# Reading an antibody interface on an HNH domain endonuclease

The surface this antibody covers is a patchwork of loops and helices, mixing charged side chains, nonpolar ones and exposed backbone. It belongs to an HNH domain endonuclease from Druskaviridae, possibly shown as one domain of a larger protein. All structures and binding effects here are computed, and none is measured.

Target sequence: MGYERRDYGETWQEKREEALERDNYECRICGKGQSIVEPLHVHHVVKVKKFDDPDNAHTRDNLITLCKTHHRLVETGRIECPDPEAIDEVDVDDVLDY

Starting antibody Fv, heavy (VH) and light (VL) chains: VH: EVQLVESGGGLVQPGGSLRLSCAASGFTYILYSIHWVRQAPGKGLEWVASIYYSISSPYYADSVKGRFTISADTSKNTAYLQMNSLRAEDTAVYYCARNLASKGYPGPGRLGYWGQGTLVTVSS VL: DIQMTQSPSSLSASVGDRVTITCRASQSIGNNLAWYQQKPGKAPKLLIYSASRLLSGVPSRFSGSRSGTDFTLTISSLQPEDFATYYCQQRHSGLYTFGQGTKVEIK

Co-folded model of the target and the binder:
Amino acid sequence: MGYERRDYGETWQEKREEALERDNYECRICGKGQSIVEPLHVHHVVKVKKFDDPDNAHTRDNLITLCKTHHRLVETGRIECPDPEAIDEVDVDDVLDY
Amino acid sequence: EVQLVESGGGLVQPGGSLRLSCAASGFTYILYSIHWVRQAPGKGLEWVASIYYSISSPYYADSVKGRFTISADTSKNTAYLQMNSLRAEDTAVYYCARNLASKGYPGPGRLGYWGQGTLVTVSS
Amino acid sequence: DIQMTQSPSSLSASVGDRVTITCRASQSIGNNLAWYQQKPGKAPKLLIYSASRLLSGVPSRFSGSRSGTDFTLTISSLQPEDFATYYCQQRHSGLYTFGQGTKVEIK
Repeated sequence: MGYERRDYGETWQEKREEALERDNYECRICGKGQSIVEPLHVHHVVKVKKFDDPDNAHTRDNLITLCKTHHRLVETGRIECPDPEAIDEVDVDDVLDY
Repeated sequence: EVQLVESGGGLVQPGGSLRLSCAASGFTYILYSIHWVRQAPGKGLEWVASIYYSISSPYYADSVKGRFTISADTSKNTAYLQMNSLRAEDTAVYYCARNLASKGYPGPGRLGYWGQGTLVTVSS
Repeated sequence: DIQMTQSPSSLSASVGDRVTITCRASQSIGNNLAWYQQKPGKAPKLLIYSASRLLSGVPSRFSGSRSGTDFTLTISSLQPEDFATYYCQQRHSGLYTFGQGTKVEIK
């Protein structure tokens, strides 16, 4: 029964909440908010199983909040995962001429 | 150079329908979103709807839910707003707008590119 | 729904004046607030995003700040081209709301 659960260590719930708060409880790609019907995912850029101690996987640079749809697209490689720690600064290619 | 051109506005009676188009040029990145924002004569801005090209994920203001449908045709780089069951309070200039991307943070909701608008008048 | 209360609805000012416009959100929106300028007959122009980040090319006399759910646009020394209507715009959970606008007029 429990063999298929990953061990996420002791700090996961705290670190998940920190990532959600950083991301304003919204998908970092589309801004979709959390709901009971479609909860947000906090995605590990490097998967938890790659760490000997799962509590080392929950760093700010490894966690990013995504909605179900964008989570699936990132996991299947259809789109590139955003940098979790990128600041909200306009891309130089979108600079407007005022 | 990003350009957005709205079309399809006009005079329509209450209960009628119109389809607005937003033809886009100058960008190919599929994570951008297109938004419709309207402005009734002498009034402020009101966000109406948005769609993300990459996933056809629409969002609507409560005032238009169930009556308006936003869609996109990526082969024509064009977004549409199908407006049904129109009411006098839908009278407005309708703008389309595109978000600005962030470095490593796609960041929805900051509308940097705007068209010139198309007028919809709903009157008997 | 998040309500945005923008104040004042209008103001009169002279060239060189310091102008302050305020938006208050009815609940937390983080830094998800932008400021736009609109002149008659024209589409809006984005000035400030993420509450306080000035878009490249926008004059440095414009600034934005946040204190909790209170957001402020400041023009440090009003110029003739700054007479316009200003809107705040928030984002929350994929939905967007503009404030009612503030018309800045020549005194």

Residues are numbered sequentially along each chain rather than by an antibody convention. Each design is built from the baseline, the best design so far, and compared with it.

## Design 1: light Tyr49 to Trp

What does a larger ring do at this framework position?

Prediction: The change is strongly disfavored by the calculation. Light Tyr49 lies against target Asp88, Glu89 and Val90 and hydrogen-bonds to the Val90 backbone. Tryptophan gives no reliable pose, perhaps because it is bulkier and lacks the hydroxyl. The baseline stays.

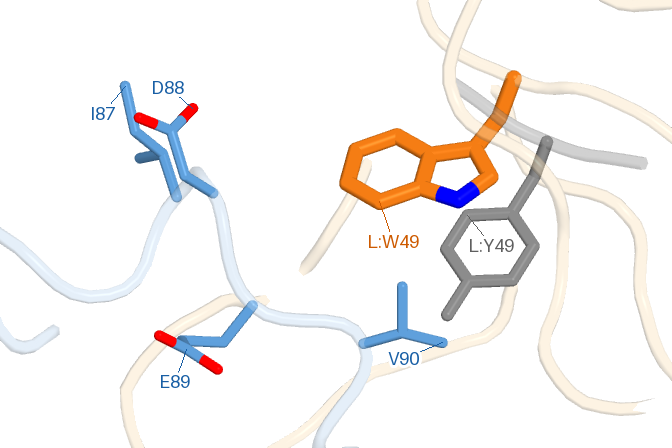
Light Tyr49 to Trp near target Asp88, Glu89 and Val90, with the old side chain gray, the new one orange and target residues blue. The close-ups each come from a single predicted structure, whose polar contacts are dashed; a bond that most other predictions lack is treated as absent in the text.

## Design 2: heavy Ile55 to Glu and heavy Ser57 to Glu

How does CDR-H2 fare with two added negative charges?

Prediction: The calculation disfavors the pair, and neither change is kept. Heavy Ile55 rests on target His70 and Leu73, while heavy Ser57 has no lasting contact. The new complex is too uncertain to show which glutamate is responsible.

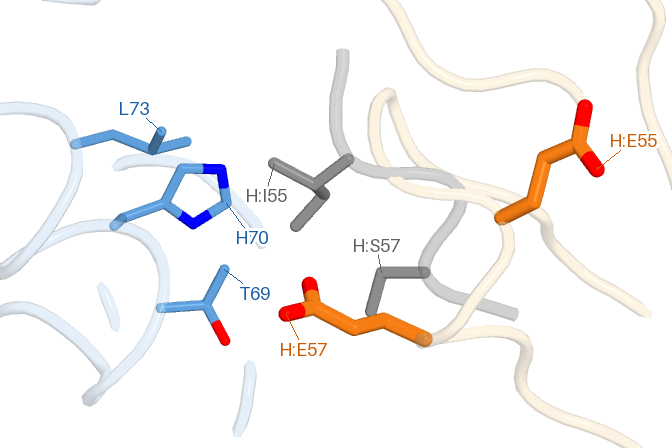
Heavy Ile55 to Glu and Ser57 to Glu, overlaid on the earlier pose near target Thr69, His70 and Leu73.

## Design 3: heavy Arg110 to Tyr and light Ser56 to Lys

What happens when CDR-H3 loses a positive charge and CDR-L2 gains one?

Prediction: This design is disfavored and set aside. Heavy Arg110 forms a salt bridge with target Asp88, and light Ser56 touches target Val95. Tyrosine cannot supply that charge pairing, a plausible cost, but no dependable pose emerges and the lysine may also contribute.

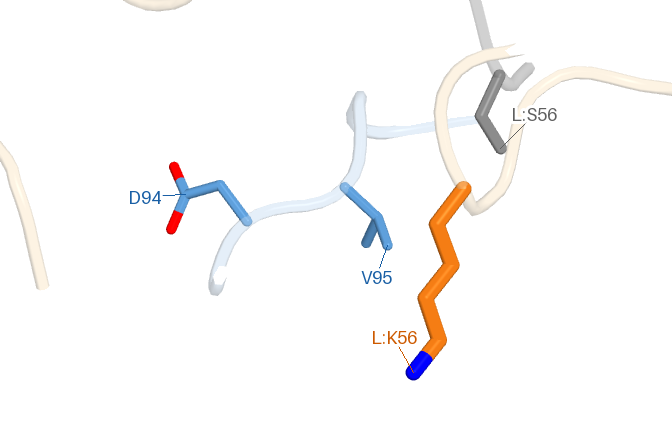
Light Ser56 to Lys beside target Asp94 and Val95.

## Design 4: heavy Tyr52 to Gln and heavy Gly107 to Ile

What follows from removing a CDR-H2 ring while adding a branched side chain to CDR-H3?

Prediction: The calculation strongly disfavors the combination, so the baseline stands. Heavy Tyr52 packs against target Cys30 and hydrogen-bonds to its backbone, while heavy Gly107 grazes target Arg28 and Ile29. Lost ring packing or a crowded loop could each explain why the model cannot place this binder confidently.

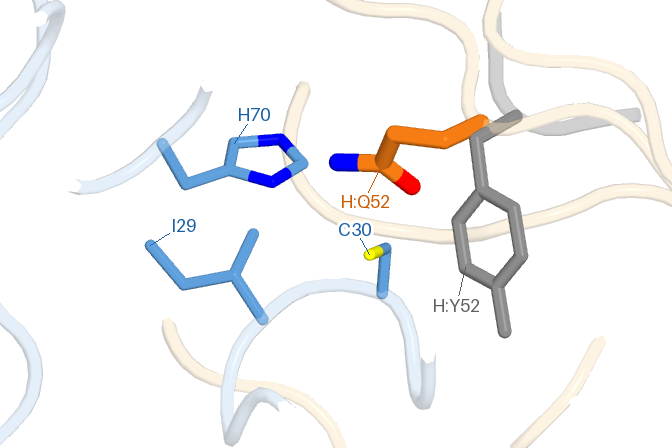
Heavy Tyr52 to Gln near target Ile29, Cys30 and His70.

## Design 5: heavy Ile55 to Glu and heavy Tyr113 to Trp

How does the CDR-H2 glutamate fare alongside a larger ring in CDR-H3?

Prediction: The pair is strongly favored by the calculation, and both changes enter the baseline. Where isoleucine meets target His70 and Leu73, heavy Glu55 instead forms a salt bridge with target Lys32, lies against Cys67 and hydrogen-bonds to the side chain and backbone of Thr69. Its carboxylate suits these partners, despite the like charge of target Glu38 nearby. Heavy Trp113 retains tyrosine's contact with target Leu96, reaches Val95 and hydrogen-bonds to Asp94.

Neighbors shift too: heavy Tyr52 gains target Gly31 and Lys32, heavy Tyr105 leaves target Arg28 and Asp88, and heavy Ser57 hydrogen-bonds to target Glu38. That last contact suggests the glutamate at heavy 57 in design 2 may face repulsion. Neither change here can take sole credit.

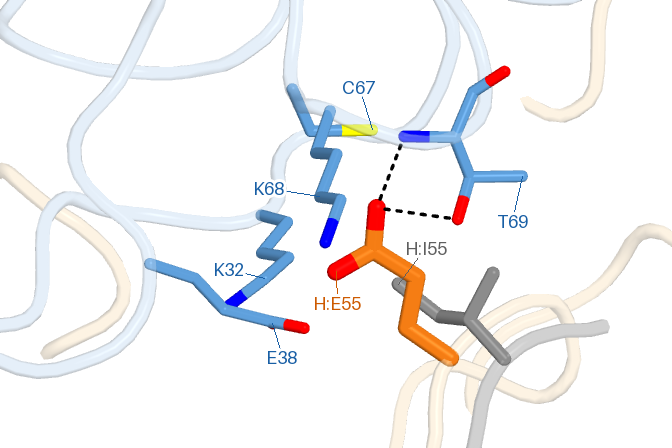
Heavy Ile55 to Glu near target Lys32, Glu38, Cys67 and Thr69, with the old binder overlaid on the new pose.

## Design 6: heavy Tyr105 to Ala

What is the effect of trimming this CDR-H3 side chain to a methyl group?

Prediction: Alanine is strongly disfavored and is dropped. In the baseline, heavy Tyr105 covers target Ile29 and Pro82 and hydrogen-bonds to the Glu80 backbone. Alanine offers neither the broad surface nor the hydroxyl, which probably accounts for the loss of a reliable pose.

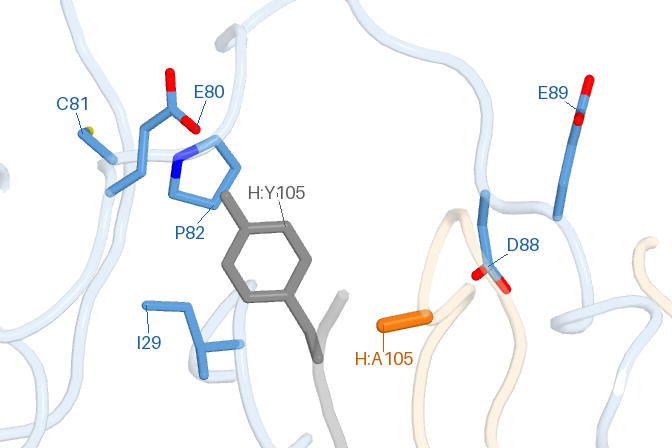
Heavy Tyr105 to Ala, overlaid on the earlier pose near target Ile29, Glu80 and Pro82.

## Design 7: heavy Gly107 to Tyr

How does an aromatic residue compare with glycine in CDR-H3?

Prediction: The calculation strongly disfavors tyrosine, and glycine remains. Heavy Gly107 makes a backbone-to-backbone hydrogen bond with target Ile29, whereas the variant's placement is uncertain. Such a close approach may need glycine's small size or flexibility, which also fits the isoleucine in design 4.

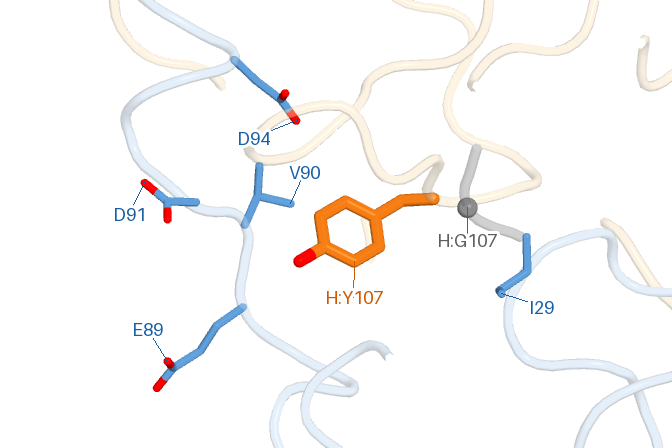
Heavy Gly107 to Tyr near target Ile29, Glu89 and Val90.

## Design 8: heavy Glu55 to Thr and heavy Arg110 to Gly

What comes of removing opposite charges from CDR-H2 and CDR-H3?

Prediction: Strongly disfavored by the calculation, this design goes no further. Heavy Glu55 pairs with target Lys32, while heavy Arg110 pairs with target Asp88 and leans on Val90. Neither replacement can form a salt bridge, a likely reason no convincing pose appears, though their separate costs are unknown.

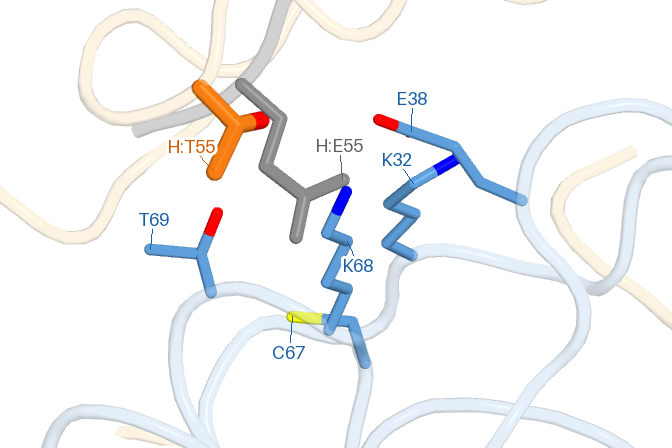
Heavy Glu55 to Thr, overlaid on the earlier pose near target Lys32, Glu38 and Thr69.

## Design 9: heavy Ser57 to Thr

What does one extra methyl group do in CDR-H2?

Prediction: Threonine is favored by the calculation and joins the baseline. It keeps serine's packing against target Lys32 but loses the hydrogen bond to target Glu38. Elsewhere, light Leu55 gains contact with target Val95. The contacts do not clearly explain the gain, though a branched side chain might steady the loop.

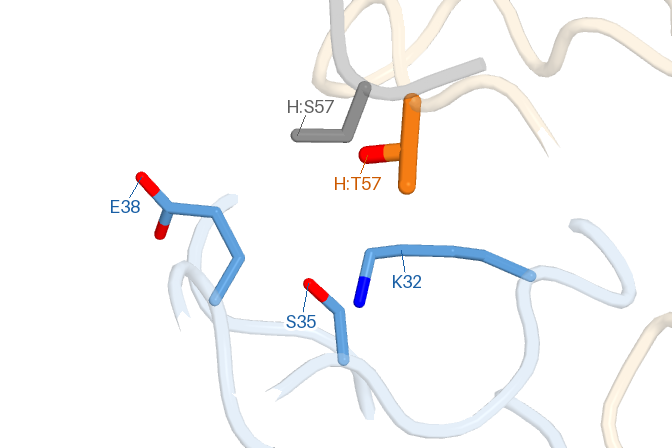
Heavy Ser57 to Thr beside target Lys32, Ser35 and Glu38.

## Design 10: heavy Tyr32 to Leu and heavy Tyr105 to His

What happens when tyrosines in CDR-H1 and CDR-H3 both become smaller residues?

Prediction: The calculation strongly disfavors this pair, leaving the baseline intact. Heavy Tyr32 only brushes target Asp94, whereas heavy Tyr105 engages target Ile29, Pro82 and Glu80. Histidine's shorter, more polar ring is the likelier problem, but there is no trustworthy pose and the leucine is not tested alone.

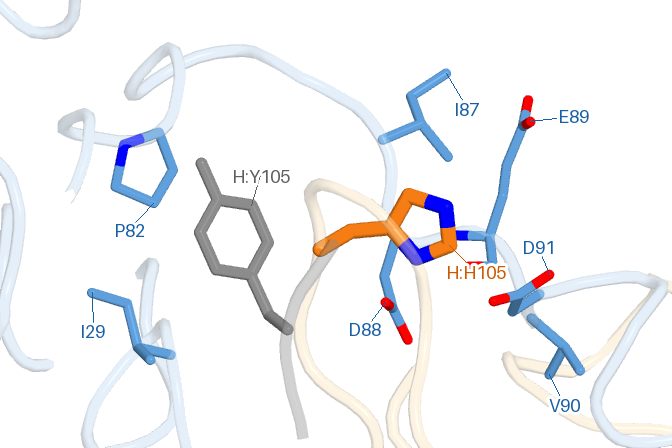
Heavy Tyr105 to His, overlaid on the earlier pose near target Ile29 and Pro82.

## Design 11: light Leu55 to Ile and light His92 to Gln

How do similarly sized replacements fare in CDR-L2 and CDR-L3?

Prediction: Together they are strongly disfavored, and neither is retained. Light Leu55 contacts target Val90, Val95 and Tyr98, but isoleucine, branching nearer the backbone, keeps only Tyr98. Light His92 hydrogen-bonds to target Asn24 and rests on Tyr25, while glutamine merely skims Asn24 and Glu26. Heavy Trp113 also loses its bond to the target Asp94 backbone. Either change could drive the result.

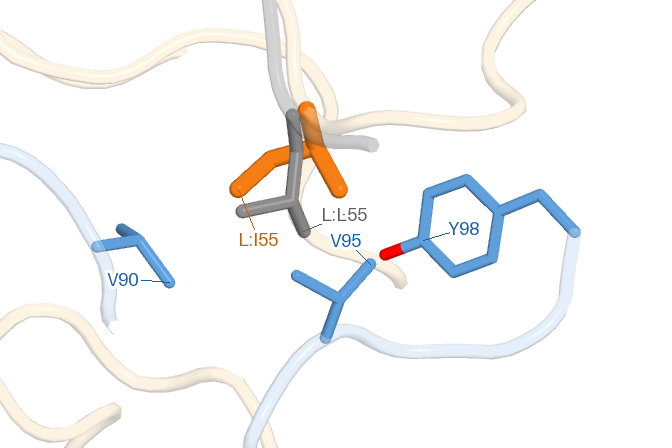
Light Leu55 to Ile beside target Val90, Val95 and Tyr98.

## Design 12: heavy Ser102 to Asp

What does a carboxylate do in place of this CDR-H3 hydroxyl?

Prediction: Aspartate is strongly disfavored by the calculation, so serine stays. Heavy Ser102 hydrogen-bonds to target Asp88. The variant has no well-defined pose, probably because it replaces a hydrogen-bond donor with a negative charge beside an acidic loop.

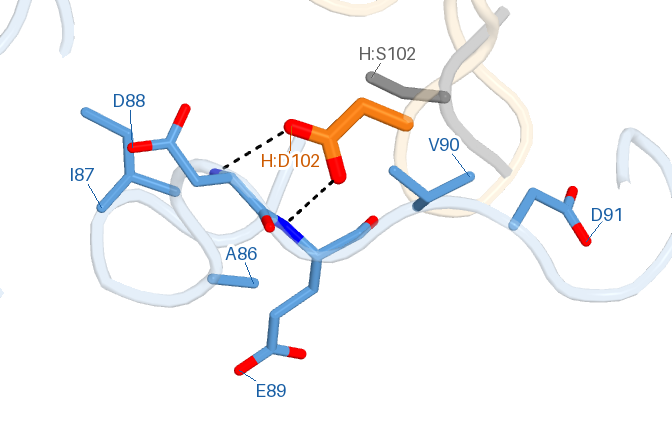
Heavy Ser102 to Asp near target Asp88, Glu89 and Asp91.

## Design 13: heavy Tyr105 to Leu and light Ser56 to Tyr

What results when CDR-H3 gives up a ring and CDR-L2 acquires one?

Prediction: The calculation strongly disfavors the exchange, and it is discarded without a reliable pose. Leucine is nonpolar enough for target Ile29 and Pro82 but cannot reproduce tyrosine's hydrogen bond to the Glu80 backbone, a shortcoming shared with alanine. Light Ser56 sits at the fringe of target Val92, Val95 and Tyr98, where added bulk could also cost something.

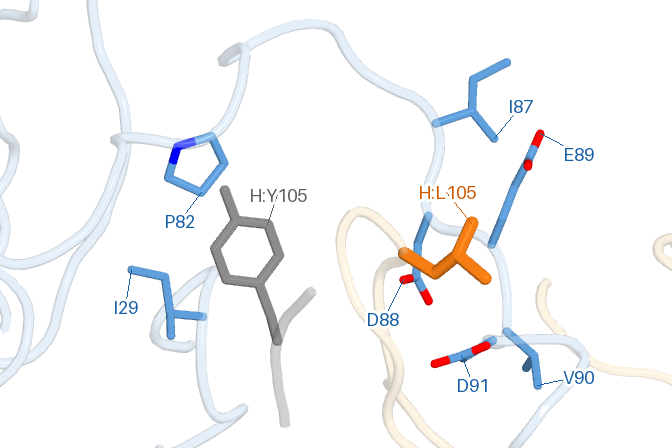
Heavy Tyr105 to Leu, overlaid on the earlier pose near target Ile29 and Pro82.

## Design 14: light Tyr49 to Leu

How does an aliphatic side chain fare at this framework position?

Prediction: Leucine is strongly disfavored and is not kept. Light Tyr49 both packs against target Val90 and hydrogen-bonds to its backbone, while the leucine design cannot be placed with confidence. Taken with the tryptophan result, this suggests the site needs tyrosine's particular shape or hydroxyl.

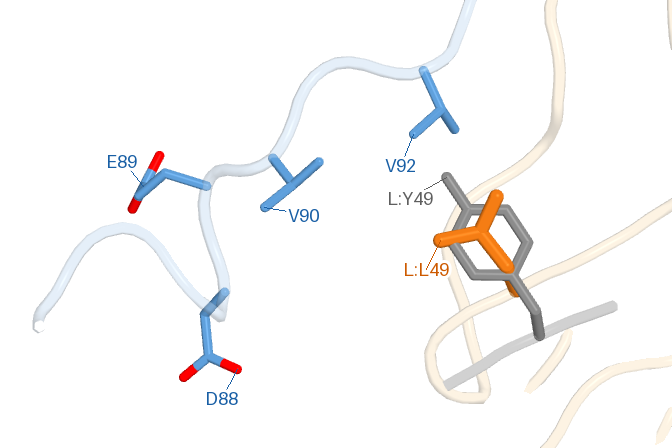
Light Tyr49 to Leu near target Asp88, Glu89 and Val90.

## Design 15: heavy Tyr59 to Lys

What does a flexible positive side chain do in place of this CDR-H2 ring?

Prediction: The calculation strongly disfavors lysine, and the baseline holds. Heavy Tyr59 lies over target Lys32 and Gly33 and hydrogen-bonds to the backbone of Gly33 and Gln34. Lysine makes no persistent contact, possibly because target Lys32 repels it. Farther away, heavy Arg110 loses its packing against target Val90.

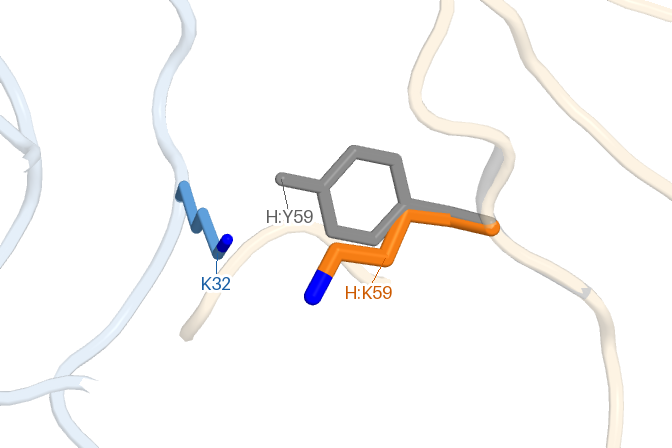
Heavy Tyr59 to Lys near target Lys32, with the old binder overlaid on the new pose.

## Design 16: heavy Tyr52 to Arg and light Tyr49 to Phe

What follows from a positive charge in CDR-H2 together with one less framework hydroxyl?

Prediction: This combination is strongly disfavored, so neither change carries forward. Heavy Tyr52 rests on target Gly31 and Lys32, where arginine, like glutamine, lacks an aromatic face and may also meet repulsion. Phenylalanine at light 49 cannot make tyrosine's hydrogen bond to the target Val90 backbone. The pose is uncertain, and the effects cannot be separated.

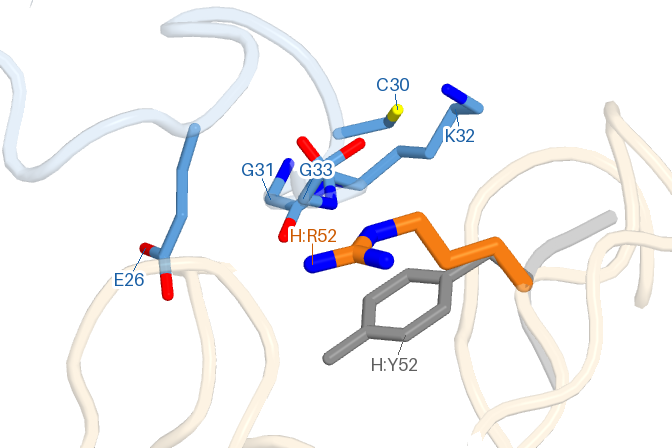
Heavy Tyr52 to Arg, overlaid on the earlier pose near target Cys30, Gly31 and Lys32.

## The resulting antibody

Design 9 is the best overall, carrying heavy Ile55 to Glu, Ser57 to Thr and Tyr113 to Trp. The calculation strongly favors it over the start and models its interface confidently.

Final sequence: VH: EVQLVESGGGLVQPGGSLRLSCAASGFTYILYSIHWVRQAPGKGLEWVASIYYSESTPYYADSVKGRFTISADTSKNTAYLQMNSLRAEDTAVYYCARNLASKGYPGPGRLGWWGQGTLVTVSS VL: DIQMTQSPSSLSASVGDRVTITCRASQSIGNNLAWYQQKPGKAPKLLIYSASRLLSGVPSRFSGSRSGTDFTLTISSLQPEDFATYYCQQRHSGLYTFGQGTKVEIK

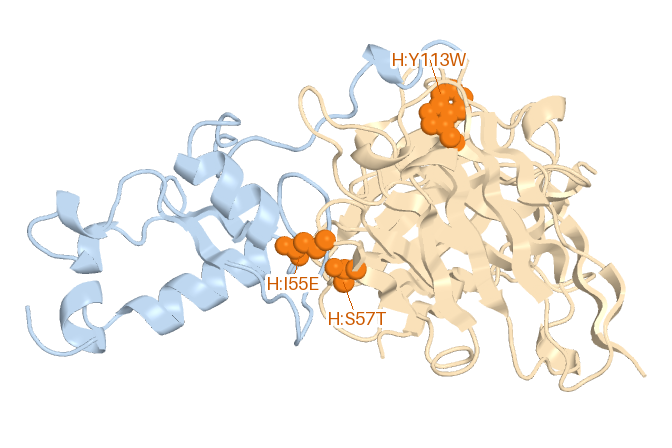
The final complex, with the target pale blue, the binder pale orange and side chains that differ from the start as orange spheres.

## What this target wants

Around target Lys32, the predictions favor tyrosines at heavy 52 and 59, glutamate at heavy 55 and threonine at heavy 57. Near target Ile29, they favor tyrosine at heavy 105 and glycine at heavy 107.

The acidic stretch from target Asp88 to Asp94 is modelled with donors and positive charges: heavy Ser102 and Arg110 meet Asp88, light Arg53 meets Glu89, and heavy Arg98 and Trp113 meet Asp94. Light Tyr49 and Leu55 cover target Val90, while light Arg91 and His92 engage target Glu26 and Asn24.

The predictions argue against adding negative charge beside target Asp88, positive charge beside target Lys32 or bulk at heavy 107, and against replacing tyrosines that combine packing with a backbone hydrogen bond. The evidence is clearest for heavy 57, 59, 102, 105 and 107 and light 49, where changes are tested alone.